Biochemist: A glutamate juts from a helix beside a patch of leucines on our target, the ribonuclease VapC from a Flavobacteriales bacterium. An 80-residue minibinder is meant to cover that site.

The target sequence is MSGESLVLDTNVALFLLRGDRSAADAIAGQRVVISFITYMELLSKPGMSRAETKAVTAFVNEWPMIELDARIMEEAIRLRKTYRLKIPDAIVAATALTQQIPLLTADGDFERIKDEVAVLMYEV

The starting design is MTREEIVDLLREFVSVMKDALEDVENGNSSFFSSPDSALAFFGFHYYQLKRRVAAASPDSEDPDDIPALMDEILAEILAE

A model of the two together, with the target as the first chain:
């Protein structure tokens, strides 16, 4: 694997799954990692057919997934309190923080945590 | 990974892709909005598969051979 690792937030991951070229270019040569909450959000989209579910599940399983553990929970609680993040966002941020991996996101709310997490802004 | 494992992986990839494209063609797809969207998804998934298989084949004499081998096997499967 060449390049560095990136944690994706759910929206960037969705752009990739739907074939967004700019998102694919942003991660070119990088190892993608996702949080437990991103995994759940991607695979819980309502209305997917059986074939779509199988395809999306198979693709998302190519990405290492970081499970929720006590350390990530503690950091997510702290980050949510400190920066007023929504719970899913706090878990994503805590995952990036505990793994010491940059977060690639299109959500400006993550600008709030730049002092603690390397935040890379994905431009639409 | 062995050649046989790679063949099995790629047969499953193709099977899933064909089923998903058929759903798009039949109007049974809510996630893939068009055949082009589905093809872009599978193209990117294939790129990721190449990276995973290459990483899982550390005894390969030349890691660049794995992507080329996968392309050859995929072409054979699609020609069936």
């Amino acid at each position: 694997m060449s390049g560095e690792s990136l944690v994706l937030d759910t929206n960037v991951a969705l752009f990739l799954l739907r074939g967004d070229r700019s998102a694919a270019d942003a991660i070119a040569g990088q190892r993608v990692v996702i949080s437990f909450i991103t995994y759940m959000e991607l695979l819980s989209k309502p209305g997917m057919s059986r074939a779509e579910t199988k395809a999306v599940t198979a693709f998302v399983n190519e990405w290492p997934m970081i499970e929720l553990d006590a350390r990530i929970m503690e950091e997510a609680i702290r980050l949510r309190k400190t920066y007023r993040l929504k719970i899913p966002d706090a878990i994503v941020a805590a995952t990036a923080l505990t793994q010491q991996i940059p977060l690639l996101t299109a959500d400006g709310d993550f600008e709030r945590i730049k002092d603690e997490v390397a935040v890379l802004m994905y431009e639409v | 990974m062995t050649r046989e494992e790679i063949v099995d992986l790629l047969r499953e990839f193709v099977s899933v892709m064909k089923d998903a494209l058929e759903d798009v063609e039949n109007g049974n797809s809510s996630f893939f909005s068009s055949p082009d969207s589905a093809l872009a998804f599978f193209g990117f998934h294939y790129y990721q598969l190449k990276r995973r298989v290459a990483a899982a084949s550390p005894d390969s004499e030349d890691p660049d051979d794995i992507p080329a081998l996968m392309d050859e096997i995929l072409a054979e499967i699609l020609a069936e």

Structural biologist: That is the target's Glu52, which hydrogen-bonds to the loop between the binder's first and second helices. Every structure and binding outcome we discuss comes from prediction, with nothing measured.

Biochemist: Do the binder swaps Asp23 to Lys and Phe31 to Tyr weaken the interaction?

Structural biologist: Yes, the predicted interaction weakens sharply, with no reliable placement. Asp23, in the first helix, had hydrogen-bonded to target Ser49, while the loop's Phe31 nestled among target Leu14, Leu17, Met48 and Val56. Reversing a charge or burying a hydroxyl could each be costly.

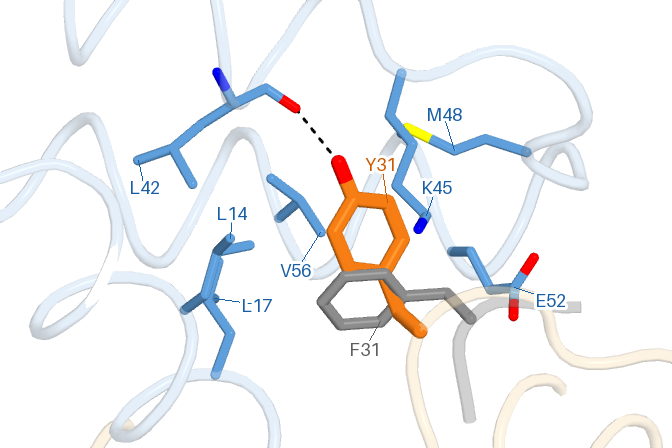
Phe31 to Tyr near target Leu17, Met48 and Val56, with the old side chain gray, the new one orange and the target blue. The close-ups each come from a single predicted structure, whose polar contacts are dashed; the text goes by what most predictions agree on, which may be fewer bonds.

Biochemist: What happens with Ser29 to Arg, His45 to Glu and Arg52 to His?

Structural biologist: Binding probably deteriorates badly, and the complex is uncertain. The loop's Ser29 had hydrogen-bonded to target Glu52. On the second helix, His45 lay against target Glu62 and Arg52 formed a salt bridge with it. Adding an acid there while removing the arginine plausibly brings repulsion.

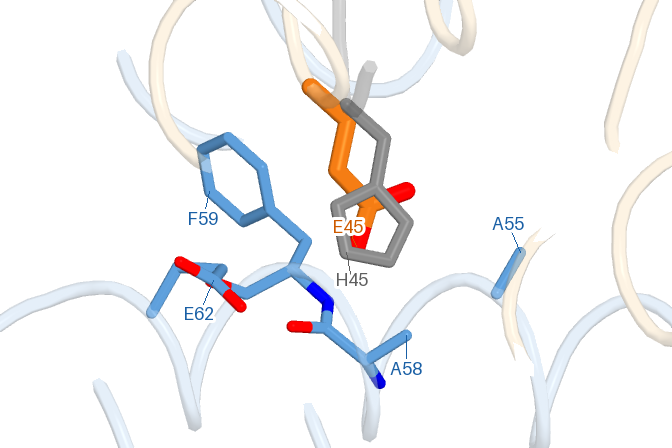
His45 to Glu beside target Ala58, Phe59 and Glu62.

Biochemist: Is the variant with Glu12 to Tyr and Phe42 to Trp an improvement?

Structural biologist: No, it's a big predicted step backward, without a trustworthy arrangement. Tyrosine cannot keep the salt bridge from Glu12, in the first helix, to target Lys54. Tryptophan may also be too large where Phe42, in the second, met target Ala55.

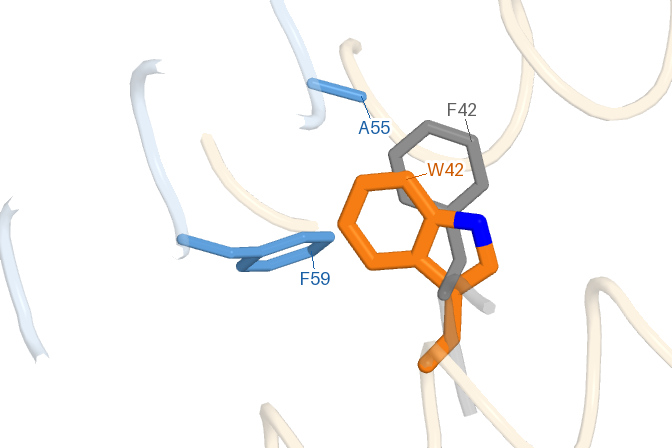
Phe42 to Trp near target Ala55 and Phe59.

Biochemist: Do Phe31 to Glu and Phe42 to Leu loosen the complex?

Structural biologist: Yes, greatly, according to the model, which cannot settle on a placement. Glutamate would bring negative charge into a greasy pocket next to target Glu52, and leucine offers target Ala55 less surface.

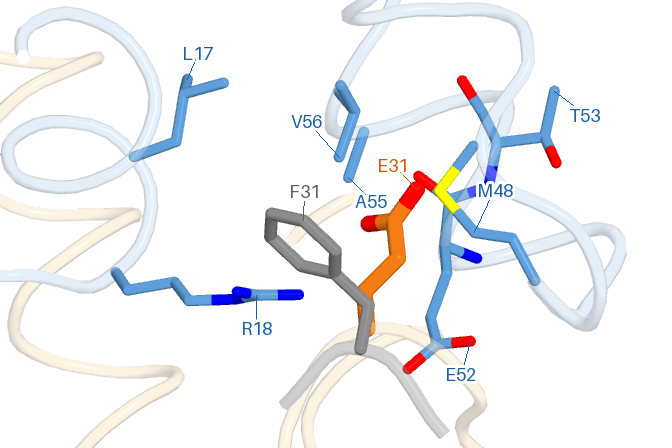
Phe31 to Glu, overlaid on the earlier pose, near target Leu17, Met48 and Glu52.

Biochemist: How does binding respond to Phe31 to Arg, Ser37 to Arg and Phe42 to Tyr?

Structural biologist: It probably falls a long way, and again the docking is unresolved. Ser37, on the second helix, only grazed target Arg18. An arginine there might repel it, and another at position 31 would put charge among hydrophobic side chains.

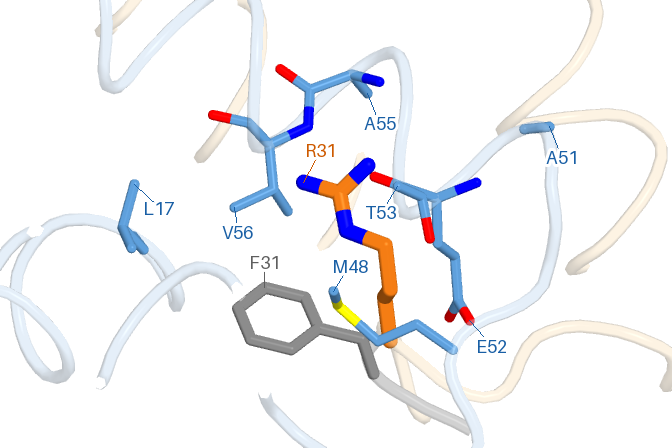
Phe31 to Arg, overlaid on the earlier pose, near target Leu17, Met48 and Val56.

Biochemist: Do Glu12 to Val and Arg51 to Glu improve on the working design?

Structural biologist: No, the prediction is far poorer. The bridge to target Lys54 disappears, as does the faint touch of second-helix Arg51 on target Gln30 and Arg31. Binder Ser37 gains a hydrogen bond to target Arg18's backbone, but binder Phe41 leaves target Val56. The lost salt bridge is a plausible cause.

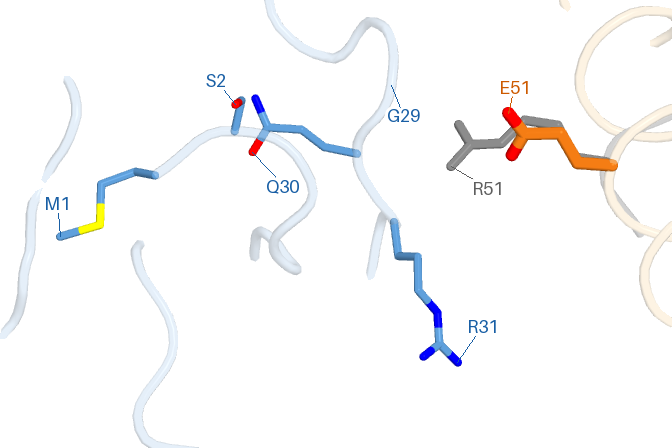
Arg51 to Glu near target Gly29, Gln30 and Arg31.

Biochemist: Do Ser30 to Gln and Phe31 to His weaken the interaction?

Structural biologist: No, the modelled interaction is essentially unaffected. The loop gives up hydrogen bonds to target Gly47 and Glu52, but histidine keeps much of the pocket contact and bonds to target Leu17's backbone. A flat ring with a satisfied polar group seems tolerable here. We stay with the starting design.

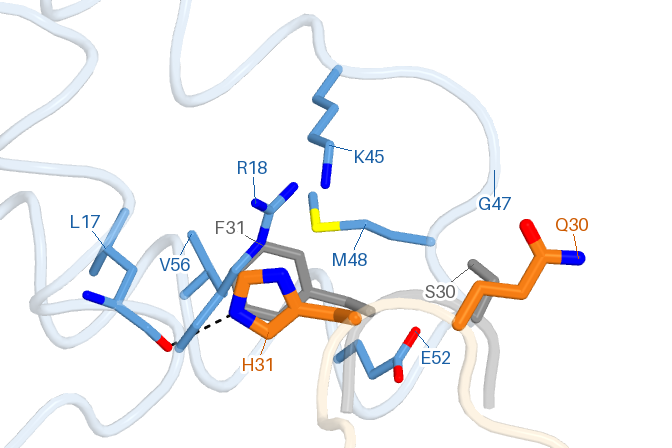
Ser30 to Gln and Phe31 to His near target Leu17, Gly47, Met48 and Glu52.

Biochemist: What happens with Phe32 to Leu and Ala40 to Leu?

Structural biologist: Binding probably suffers heavily, with no dependable complex. The loop's Phe32 had rested against target Glu52, and Ala40, on the second helix, against target Gly19. Alanine can approach a glycine closely, so leucine may prop the surfaces apart.

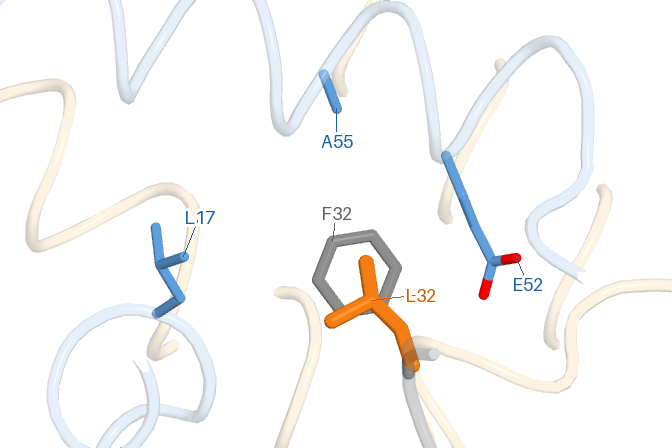
Phe32 to Leu, overlaid on the earlier pose, near target Leu17, Glu52 and Ala55.

Biochemist: Is the variant with Ser29 to Ala and Phe44 to Ile an improvement?

Structural biologist: Yes, a predicted improvement, and it becomes the working design. Ala29 leans on target Glu52 in place of the hydrogen bond. On the second helix, Ile44 keeps target Ala24 and Phe59, trading Leu16 and Ile27 for Gly19. The smaller side chain may let that helix sit closer, though either swap could be responsible.

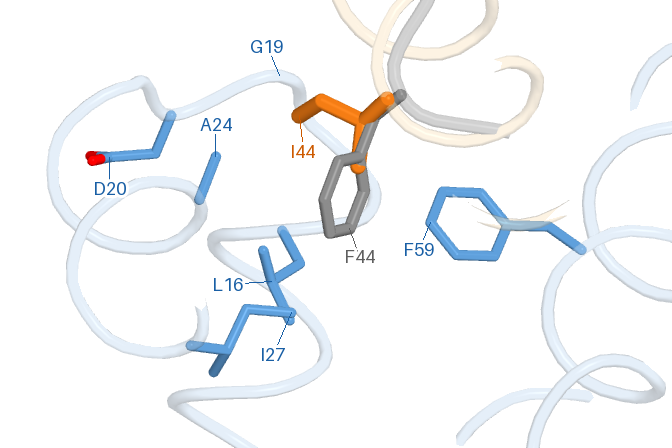
Phe44 to Ile near target Gly19, Ala24 and Phe59.

Biochemist: Do Val16 to Ala and Leu49 to Glu weaken binding?

Structural biologist: Yes, predicted binding drops steeply and the placement becomes doubtful. Val16, in the first helix, covered target Lys54 and Ala55, where alanine could leave a gap. Leu49, in the second, skimmed target Glu62, which a glutamate might repel.

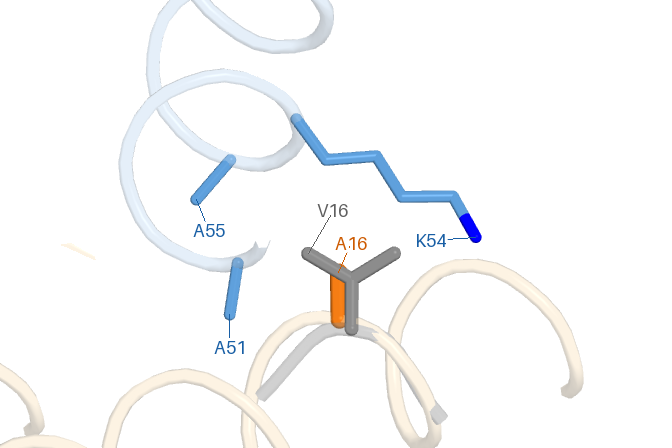
Val16 to Ala, overlaid on the earlier pose, near target Ala51, Lys54 and Ala55.

Biochemist: What comes of Glu12 to Leu and Ala29 to Ile?

Structural biologist: Binding probably deteriorates severely, and no convincing complex emerges. Leucine cannot pair with the charge on target Lys54, and branched isoleucine may crowd the spot where alanine met target Glu52.

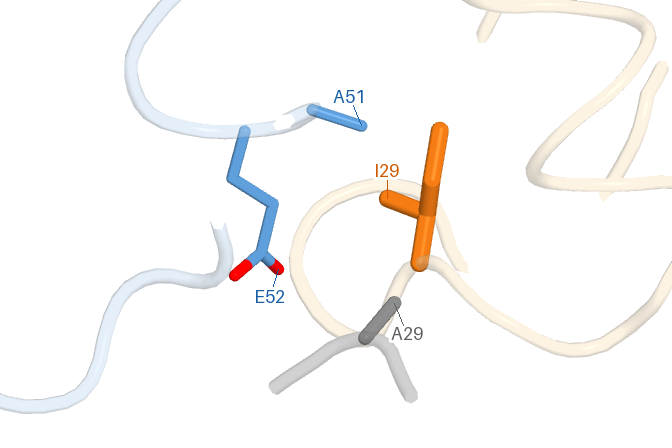
Ala29 to Ile beside target Ala51 and Glu52.

Biochemist: Are Asp19 to Phe, Asp23 to Tyr and His45 to Val a step forward?

Structural biologist: No, a long step backward in the model, with the position unresolved. Asp19, on the first helix, hardly reached target Ala51. But Asp23 hydrogen-bonded to target Ser49, and His45 in the working design bonds to target Glu62. Valine cannot do that, and the new rings may be too bulky.

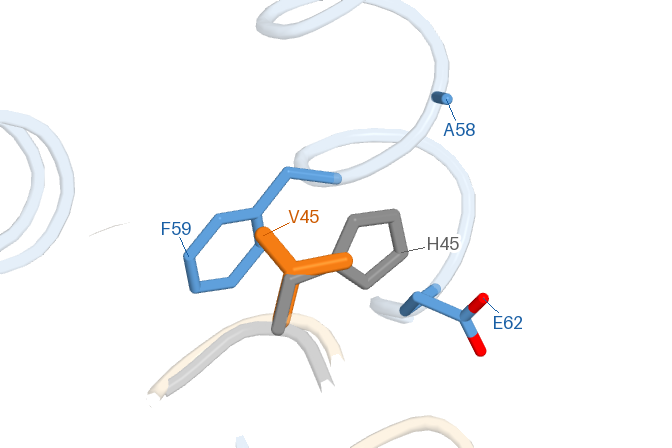
His45 to Val, overlaid on the earlier pose, near target Ala58, Phe59 and Glu62.

Biochemist: Do Phe31 to Leu and Phe42 to Tyr weaken the interaction?

Structural biologist: Yes, the computed interaction is much weaker. Leu31 keeps target Met48 and Glu52 but loses Leu17, Arg18 and Val56, while Tyr42 still meets target Ala55. The binder's salt bridge to target Lys54 and His45's hydrogen bond also go. I infer that hydrophobicity alone is insufficient at position 31, though the tyrosine may contribute.

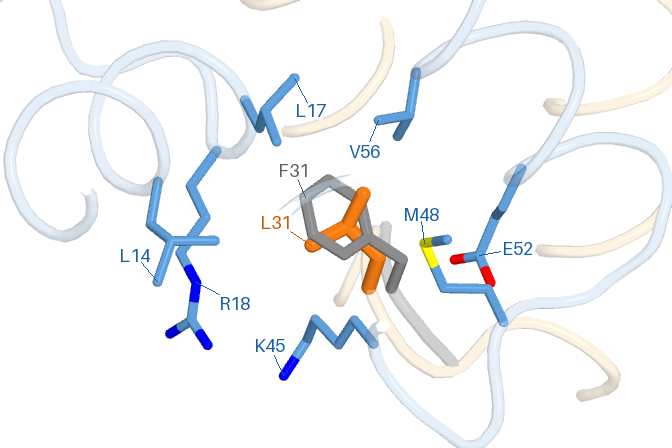
Phe31 to Leu near target Leu17, Arg18, Met48 and Val56.

Biochemist: What happens with Glu12 to Leu and Phe41 to Trp?

Structural biologist: Binding probably worsens greatly, leaving no credible arrangement. Phe41, on the second helix, lay against target Leu17, Ala55, Val56 and Phe59. Tryptophan may overfill that space, but losing the bridge to target Lys54 could also explain it.

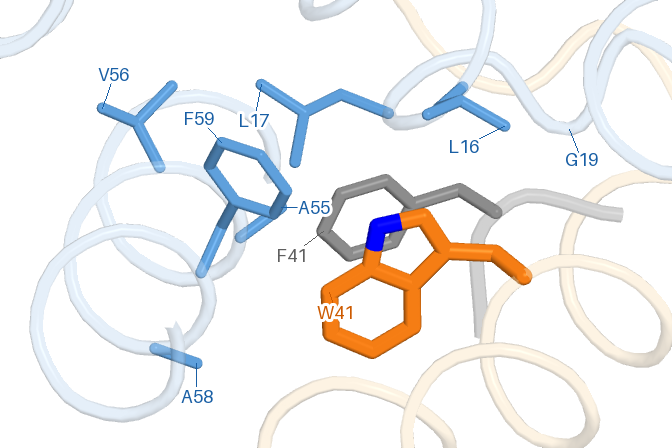
Phe41 to Trp near target Leu17, Ala55, Val56 and Phe59.

Biochemist: Does the variant with Phe41 to Met and Arg51 to Tyr do better?

Structural biologist: No, it's predicted to be on par, so neither swap is kept. Met41 retains target Leu17, Ala55 and Phe59, position 51 shifts from target Gly29 to Met1, and binder Phe31 gains a backbone hydrogen bond to target Arg18. Position 41 apparently needs no ring.

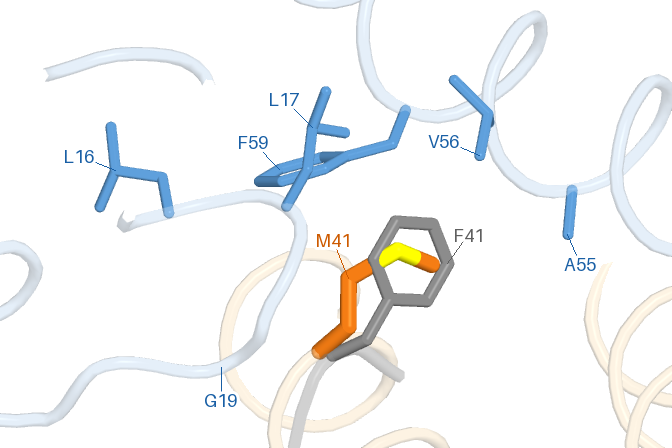
Phe41 to Met near target Leu17, Ala55 and Phe59.

Biochemist: Do Ala29 to Arg and Ser30 to Ala weaken binding?

Structural biologist: Yes, the model has it weakening. Despite its opposite charge, Arg29 only brushes target Glu52. Ala30 keeps the backbone bond to that glutamate but lacks the hydroxyl to bond with target Gly47. Both changes may loosen the loop's fit.

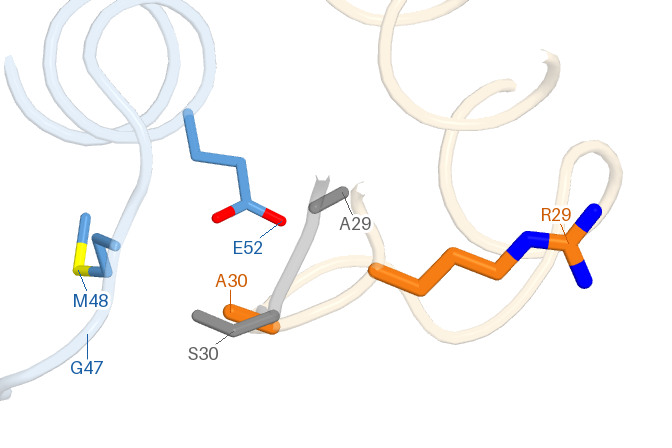
Ala29 to Arg and Ser30 to Ala near target Gly47, Met48 and Glu52.

Biochemist: What happens when the binder carries Ala20 to Val and Phe32 to Tyr?

Structural biologist: Binding probably improves, and both enter the working design. On the first helix, Val20 rests against target Ala51, which alanine scarcely reached. Tyr32 leaves target Ala55 and hydrogen-bonds to target Leu17's backbone, presumably through its hydroxyl. Together these gains seem to outweigh some lost contact with target Val56 and Glu52.

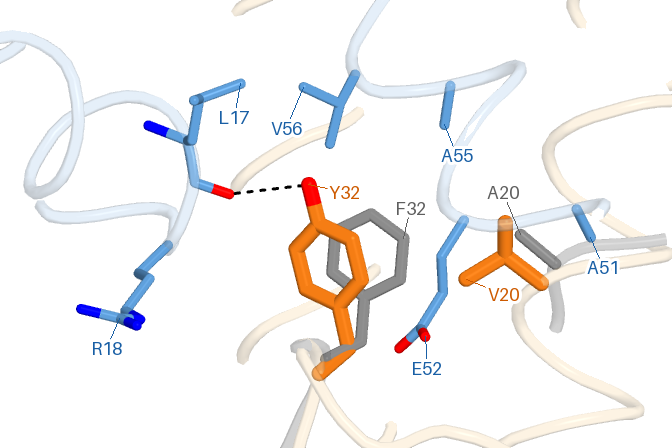
Ala20 to Val and Phe32 to Tyr near target Leu17, Ala51 and Glu52.

Biochemist: Is the variant with Ser37 to Glu, Phe41 to Gly and Tyr47 to Glu an improvement?

Structural biologist: Yes, an improvement by prediction, and all are kept. Along the second helix, Glu37 lies against target Arg18, and Glu47 forms a salt bridge with target Arg21 where tyrosine had no lasting contact. Gly41 gives up the ring's packing, while binder Ser30 gains a bond to target Met48's backbone. Matching the arginines with acids may pay for the missing ring, or its removal may let the binder settle.

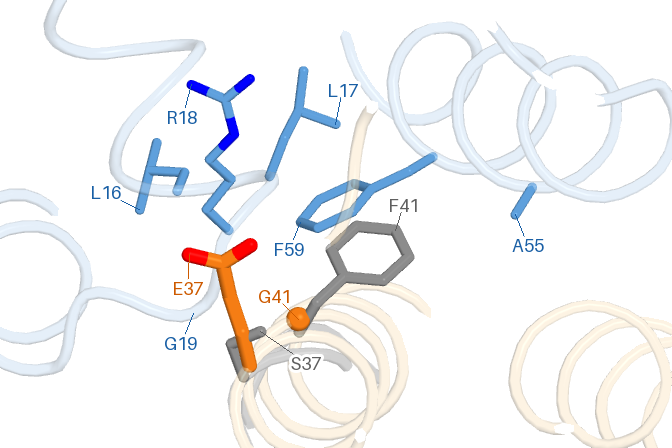
Ser37 to Glu and Phe41 to Gly near target Leu17, Arg18 and Phe59.

Biochemist: Which design comes out best overall?

Structural biologist: That last variant, with a confidently modelled interface and far better predicted binding than the start. It carries Ala20 to Val, Ser29 to Ala, Phe32 to Tyr, Ser37 to Glu, Phe41 to Gly, Phe44 to Ile and Tyr47 to Glu.

Its sequence is MTREEIVDLLREFVSVMKDVLEDVENGNASFYSSPDEALAGFGIHYEQLKRRVAAASPDSEDPDDIPALMDEILAEILAE

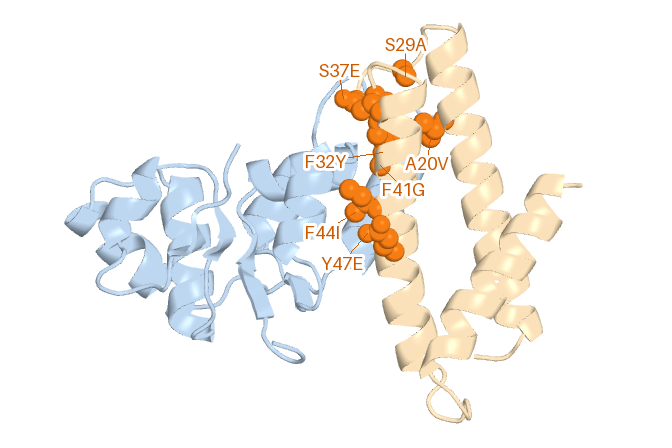
The final complex, with the target pale blue, the binder pale orange and side chains that differ from the start as orange spheres.

Biochemist: So what does this target want from a binder?

Structural biologist: The predictions favor a loop whose backbone hydrogen-bonds to target Glu52, with a small residue at 29, serine at 30, a flat ring at 31 in the pocket by target Leu17 and Met48, and tyrosine at 32. On the helices they favor compact hydrophobic residues at 16, 20, 40 and 44, and phenylalanine at 42, while 41 can be tiny. Around these go polar partners: binder Glu12 for target Lys54, Asp23 for target Ser49, glutamates at 37 and 47 for target Arg18 and Arg21, and His45 and Arg52 for target Glu62.

Since the swaps came in groups, each preference is an inference. Still, the predictions argue against charge or leucine at 31, bulk at 29 or 40, acids facing target Glu62, and giving up the salt bridge to target Lys54.